A lysine at the end of a beta strand, next to a loop bearing threonine and arginine, marks the binding site on a type IV Mrr restriction endonuclease domain-containing protein from Chloroflexota. Its partner here is a 93-residue minibinder that meets it with two helices. Every structure and binding outcome below is a computational estimate, and none has been measured.

Target sequence: MLEEKGYHILTEALYLRLNGDVDVAQQVEDAQGRRLWAVLEAKTRLGWQAVEAWANRMRSEGFRAALRRVGVEGPFLVYVYGMRADLSARKAVEKFGVGLLSSQGEIVPPNEELPA

Starting binder, the first working design: MLFGFLRILDEIVRDNEKDFDKLFKEALAEEGEPALKKFKKIVKKKKKDKDYDDDDVFDEFYEYLMDKVYKRLDKFFKKLIRKAIEIMNKENQ

Computed backbone of the complex, before any changes:
Amino acid sequence: MLEEKGYHILTEALYLRLNGDVDVAQQVEDAQGRRLWAVLEAKTRLGWQAVEAWANRMRSEGFRAALRRVGVEGPFLVYVYGMRADLSARKAVEKFGVGLLSSQGEIVPPNEELPA
Amino acid sequence: MLFGFLRILDEIVRDNEKDFDKLFKEALAEEGEPALKKFKKIVKKKKKDKDYDDDDVFDEFYEYLMDKVYKRLDKFFKKLIRKAIEIMNKENQ
């Protein structure tokens, strides 16, 4: 997971209510000392549309500006979690460069970082 | 975040499994009249589209129904996520 990759946890986990919710946000530090925020959207049923909507919301400058105003500055590692993730969700996370989590751990690592 | 949070979330979900089952059944029951309206619209679409068969009707209706049911489950699940955050943060003190 993040700690196995050499990330250090810097903050408590947060729930953020903005112009949309961030279900979990937590600041981490990579092996080079660079600080990032891990952000998570969690669903009972995870499909393409949910992954796409979350990825696009995080790619929105307006939403990232809202995050900065509450002290959550990028770069970002973007994750989704599904109690049940269908095959379309797996394709979507690969397309949008987001990480996929399950109760068993990280299924797909994030392939992109989003800028501050 | 992720190992501790996921472990705690998994435990909480297991502890609330009966509530999830109850909520699923309630949500499904509440969709009776809206579901009928949606089914009628889907059947009407089939009459207008030569390539839209009975399997397409079933798939679209099932997706509609599951979408509505799971949106209600998501509200409960988000409450459980917030509980998992609180528990994880307390354990790390």

Problem: What does F3R+L6W+I85W, spread over both binder helices, do to the working design?

Solution: Predicted affinity decreases sharply, and the mutant cannot be placed reliably. Originally, binder F3 touches target M1, binder L6 rests on target Y81 and L101, and binder I85 covers target A13, Y15 and V24. A charge and two bulky rings may fit these largely nonpolar spots poorly, but no single edit can be blamed.

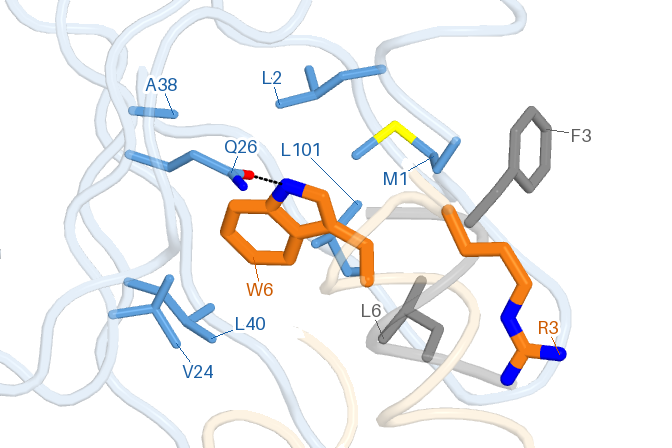
L6W and F3R near target M1, L2, V24 and L101, with old side chains gray, new ones orange and target residues blue. The close-ups each come from a single predicted structure, whose polar contacts are dashed; a bond that most other predictions lack is treated as absent in the text.

Problem: How does Y70M+D74H, in the second helix, fare?

Solution: It underperforms badly in silico, with no dependable binding geometry. In the working design, binder Y70 lies against target T44 and R45 and hydrogen-bonds to target R84, while binder D74 forms a salt bridge with target K43 and hydrogen bonds with target T44. Methionine lacks the hydroxyl and histidine the negative charge, which probably undoes this polar network.

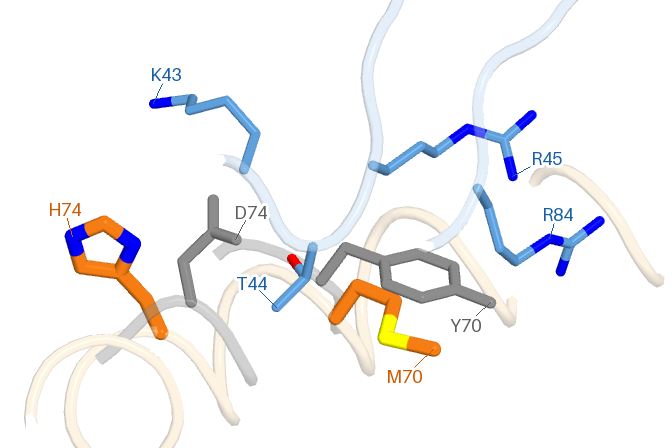
Y70M and D74H beside target K43, T44, R45 and R84.

Problem: What happens with Y70N+R82H, also in the second helix?

Solution: The modelled interaction gets weaker. Binder N70 only grazes target T44 and R45 and makes no bond to target R84, and the salt bridge from binder E63 to target R45 disappears. Binder H82 still leans on target Y15 as arginine did, so asparagine's short reach is the likelier cause.

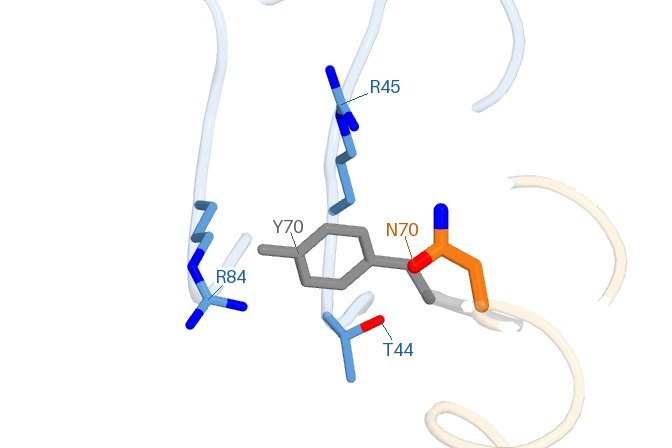
Y70N with target T44, R45 and R84.

Problem: How does F5Q+R82Y+N89Y, touching both helices, compare?

Solution: Predicted affinity falls steeply, and the mutant's placement is uncertain. The edits replace binder F5, which covers target V24 and L40, binder R82 against target Y15, and binder N89, which hydrogen-bonds to the backbone of target A13. A polar glutamine on a greasy patch or crowding by either tyrosine could be responsible.

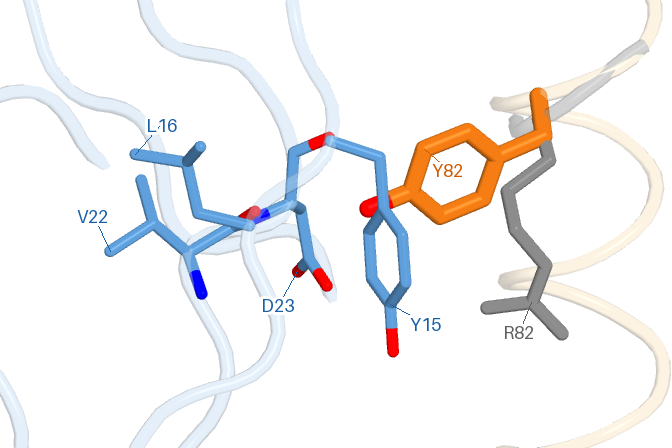
R82Y, laid onto the earlier design's pose, near target Y15, L16, V22 and D23.

Problem: What comes of D10E+R82K, one edit in each helix?

Solution: This mutant outperforms the working design in silico and replaces it. Binder D10 hardly reached target S103, whereas E10, one methylene longer, hydrogen-bonds to both target Y81 and S103. Binder K82 keeps the contact with target Y15. The new bonds plausibly explain the gain, although the edits are not tested apart.

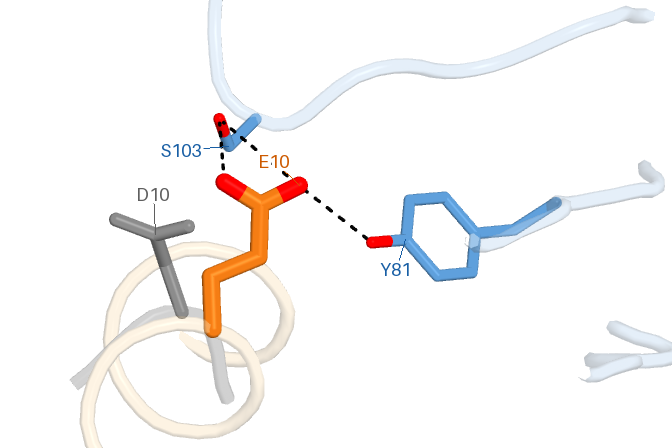
D10E beside target Y81 and S103.

Problem: Where does E10S+L73M, again one edit per helix, lead?

Solution: The modelled interaction weakens, so both edits are dropped. Binder S10 gives up glutamate's hydrogen bonds to target Y81 and S103, while binder M73 skims target T44 just as leucine did. Serine, like aspartate, seems too short for position 10.

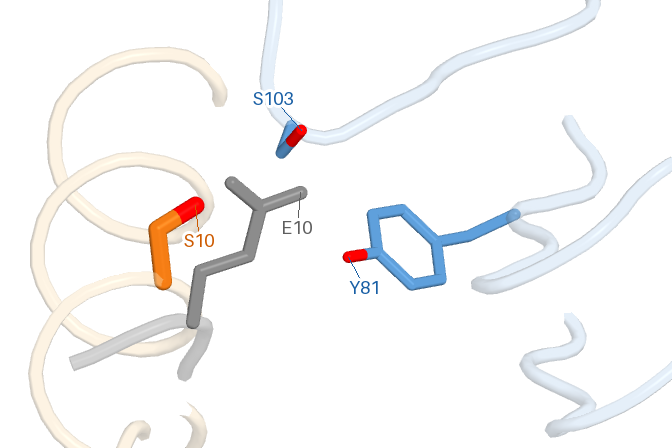
E10S beside target Y81 and S103.

Problem: What is the effect of M1S+M88Y, near opposite ends of the binder?

Solution: Predicted affinity increases, and both edits join the working design. Binder M1 rested on target I9, which S1 only brushes. Binder L2 picks up target I9 and Q26 while leaving target V24 and L101. Binder Y88 loses methionine's contact with target A13 and finds no consistent partner in this model. These exchanges do not clearly explain the gain.

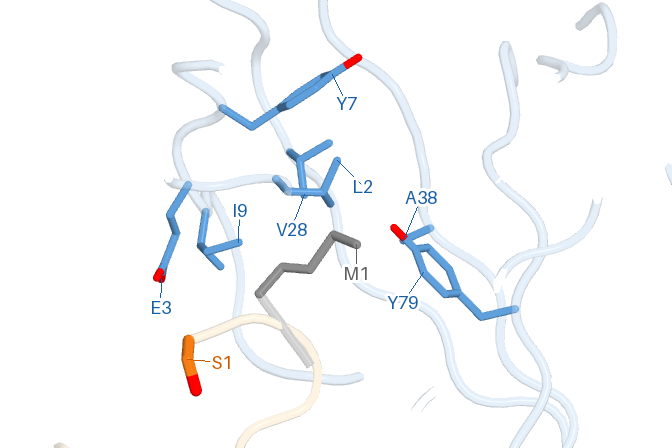
M1S near target L2, E3, I9 and Y79.

Problem: How does R7K+N92L, in the first helix and at the end of the second, perform?

Solution: Predicted affinity is essentially unchanged, and the working design stays. Binder K7, like arginine, sits at the fringe of target S103. Binder L92 comes just within reach of target T11, E12 and Q26, where asparagine had no lasting contact. Such glancing touches appear to add little.

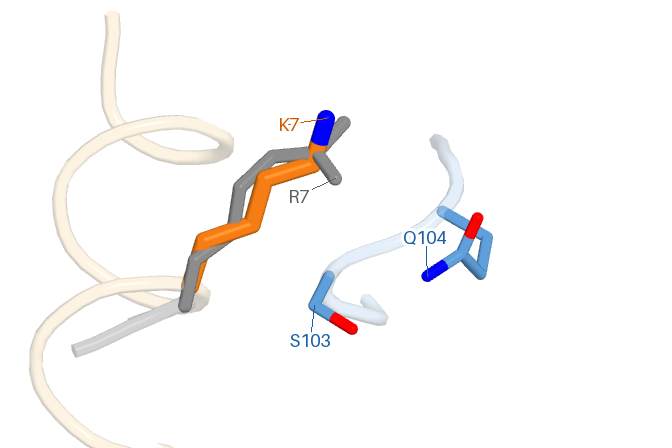
R7K next to target S103 and Q104.

Problem: What follows from F3L+E63S, one edit in each helix?

Solution: The mutant ties with the working design in silico and is not kept. Binder F3 lay across a patch including target V24, L40 and L101, while L3 touches target M1 and G105 instead. Binder S63 loses the salt bridge to target R45. Either neither feature matters much, or other shifts compensate, such as binder L2 returning to target V24 and L101.

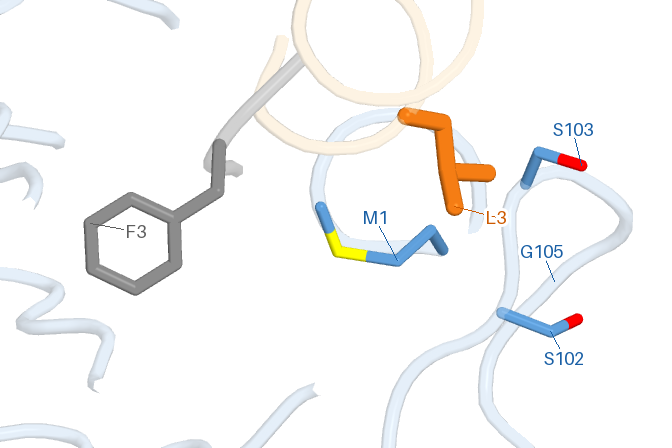
F3L, with the old binder laid onto the new pose, near target M1, S102, S103 and G105.

Problem: What does G4E+R7K+F76L, across both helices, bring?

Solution: The modelled interaction gets stronger, and all three edits are carried forward. Binder K7 now settles against target S103, and binder L2 moves back onto target V24 and L101. Binder positions 4 and 76 have no persistent target contact before or after. Since R7K brought no gain alongside N92L, the benefit may be indirect, perhaps because glutamate favors a helix more than glycine does.

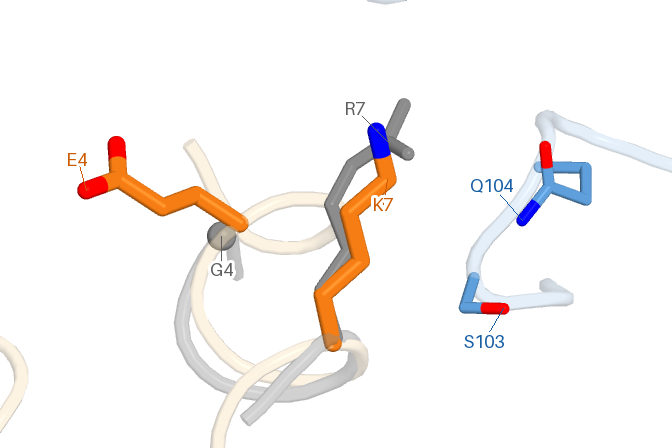
R7K and G4E with target S103 and Q104.

Problem: How does S1R+D74T, at the binder's tip and in its second helix, turn out?

Solution: Predicted affinity decreases, and the binder shifts on the target. Binder R1 gains a hydrogen bond to the backbone of target Q104, but binder T74 loses aspartate's salt bridge to target K43 and its hydrogen bonds to target T44. As with histidine, the missing carboxylate is a reasonable suspect.

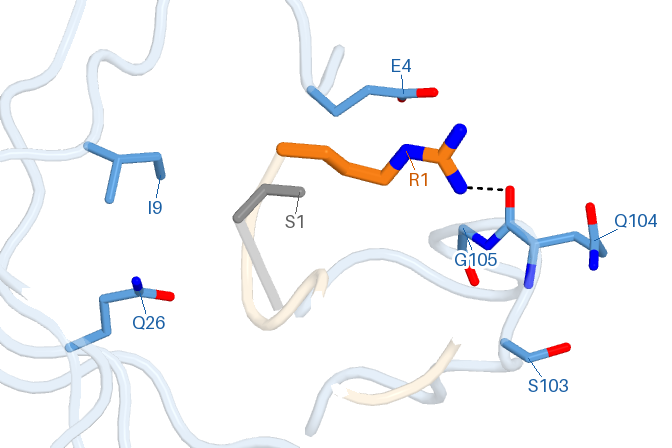
S1R near target I9, Q26, S103 and Q104.

Problem: What results from L2K+F77M, one edit in each helix?

Solution: It underperforms the working design in silico. Binder F77 spans target A42, K43, T44, Y81 and M83, of which methionine retains only T44 and M83. Binder K2 abandons leucine's place on target V24 and L101 for target L2. Losing either the broad ring or the nonpolar leucine could account for the decline.

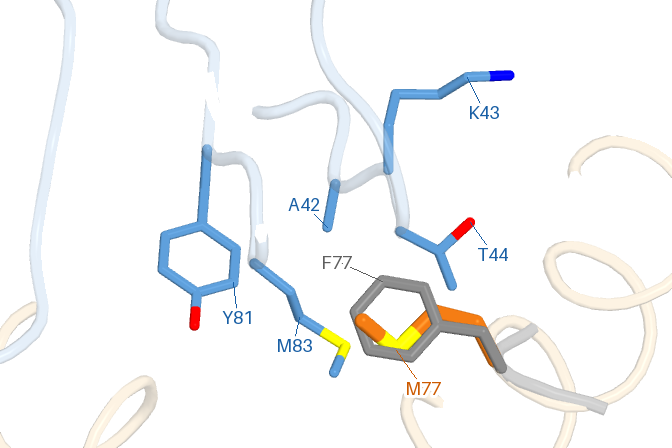
F77M among target A42, K43, T44, Y81 and M83.

Problem: How does the working design respond to L6Y+D67N, split between its helices?

Solution: The modelled interaction becomes weaker. Binder Y6 keeps leucine's contacts with target Y81, L101 and S103 and adds target L40, but binder F5 loses L40 and binder L2 loses target V24. Binder N67 stays marginal near target R45, now without a complementary charge. The larger ring may displace its neighbors, though D67N could also contribute.

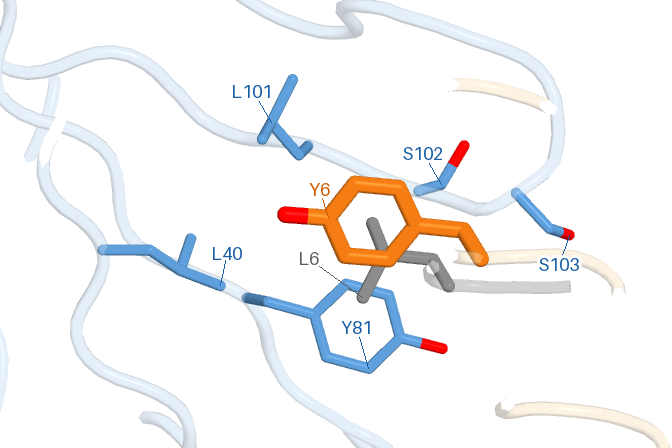
L6Y among target L40, Y81, L101, S102 and S103.

Problem: What about L9V+Y70K+D74A, involving both helices?

Solution: The mutant underperforms by a wide margin in silico. None of the new side chains holds on to the target. Binder L9 was only peripheral to target Y81, but binder Y70 and D74 engaged target K43, T44, R45 and R84. Alanine cannot replace those bonds, and lysine brings positive charge to an already positive patch, which probably compounds the loss.

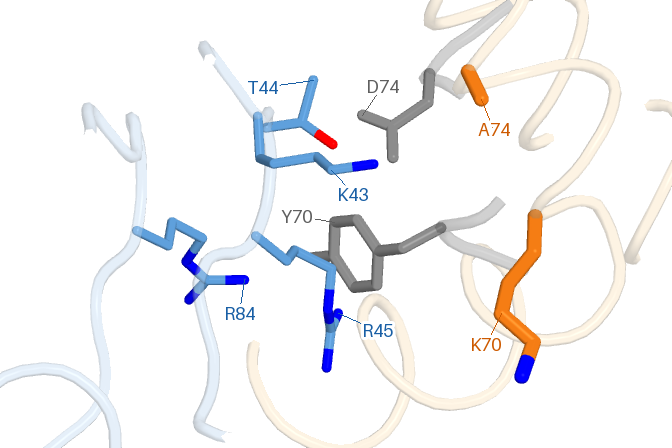
Y70K and D74A with target K43, T44, R45 and R84.

Problem: What difference does F3V+E63D, one edit per helix, make?

Solution: Predicted affinity holds about level, so the working design stands. Binder V3 touches target S103 and G105, where phenylalanine met target L101, G105 and E106. Binder D63 preserves the salt bridge to target R45. Together with F3L, this suggests that position 3 accepts smaller nonpolar side chains.

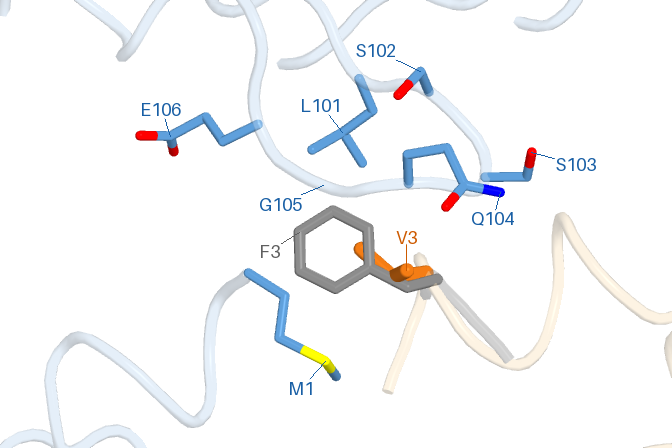
F3V near target L101, S103, G105 and E106.

Problem: How does F5L+D19I, both in the first helix, compare?

Solution: The modelled interaction is about as strong as before, and the edits are not adopted. Binder L5 keeps target V24 but no longer reaches target L40, while binder position 19 stays off the interface. Nonpolar character at position 5 may matter more than the ring itself.

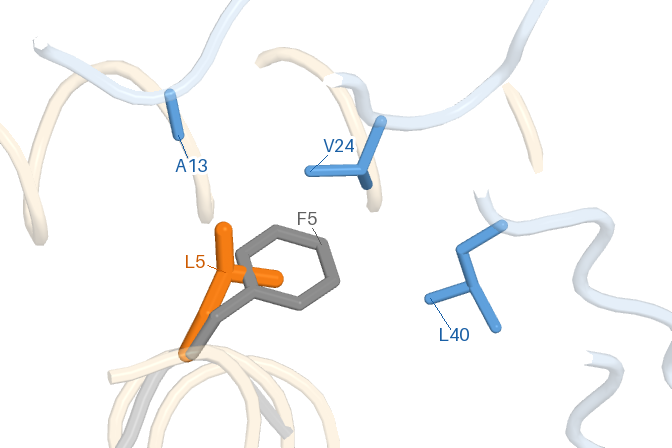
F5L beside target A13, V24 and L40.

The best design overall carries M1S+G4E+R7K+D10E+F76L+R82K+M88Y and far outperforms the starting binder in silico. Its interface is confidently predicted, and in this model binder Y88 does reach target A13 and hydrogen-bonds to target Q26.

Final binder: SLFEFLKILEEIVRDNEKDFDKLFKEALAEEGEPALKKFKKIVKKKKKDKDYDDDDVFDEFYEYLMDKVYKRLDKLFKKLIKKAIEIYNKENQ

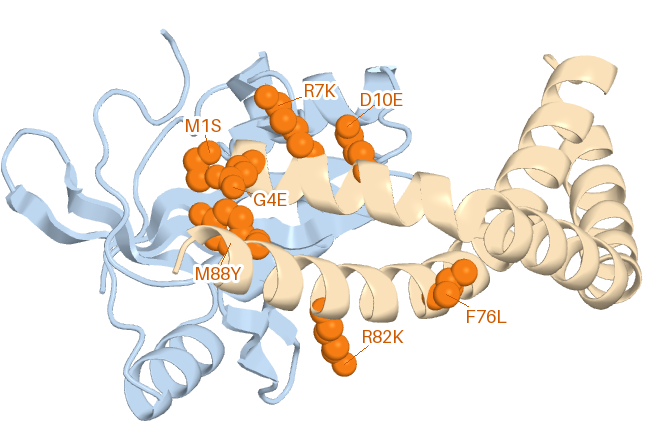
The whole final complex, with the target pale blue, the binder pale orange and side chains that differ from the start as orange spheres.

Because edits always came in groups, preferences at single positions are inferences. On the second helix, the predictions favor aspartate at binder position 74 for target K43 and T44, tyrosine at 70 for target T44, R45 and R84, and phenylalanine at 77 reaching target Y81 and M83. Binder K78 pairs with target D23, while binder K82, I85 and N89 follow the surface around target A13 and Y15.

On the first helix, the predictions favor leucines at binder positions 2 and 6 and a nonpolar residue at 5, together covering target V24, L40, Y81 and L101. Position 10 does best with glutamate, long enough to bond with target Y81 and S103. Binder position 63 appears flexible, and 3 tolerates smaller nonpolar residues. The models argue against removing the carboxylate at 74 or the rings at 70 and 77, shortening 10, putting larger aromatics at 6, or placing polar and charged side chains on the target's nonpolar patch.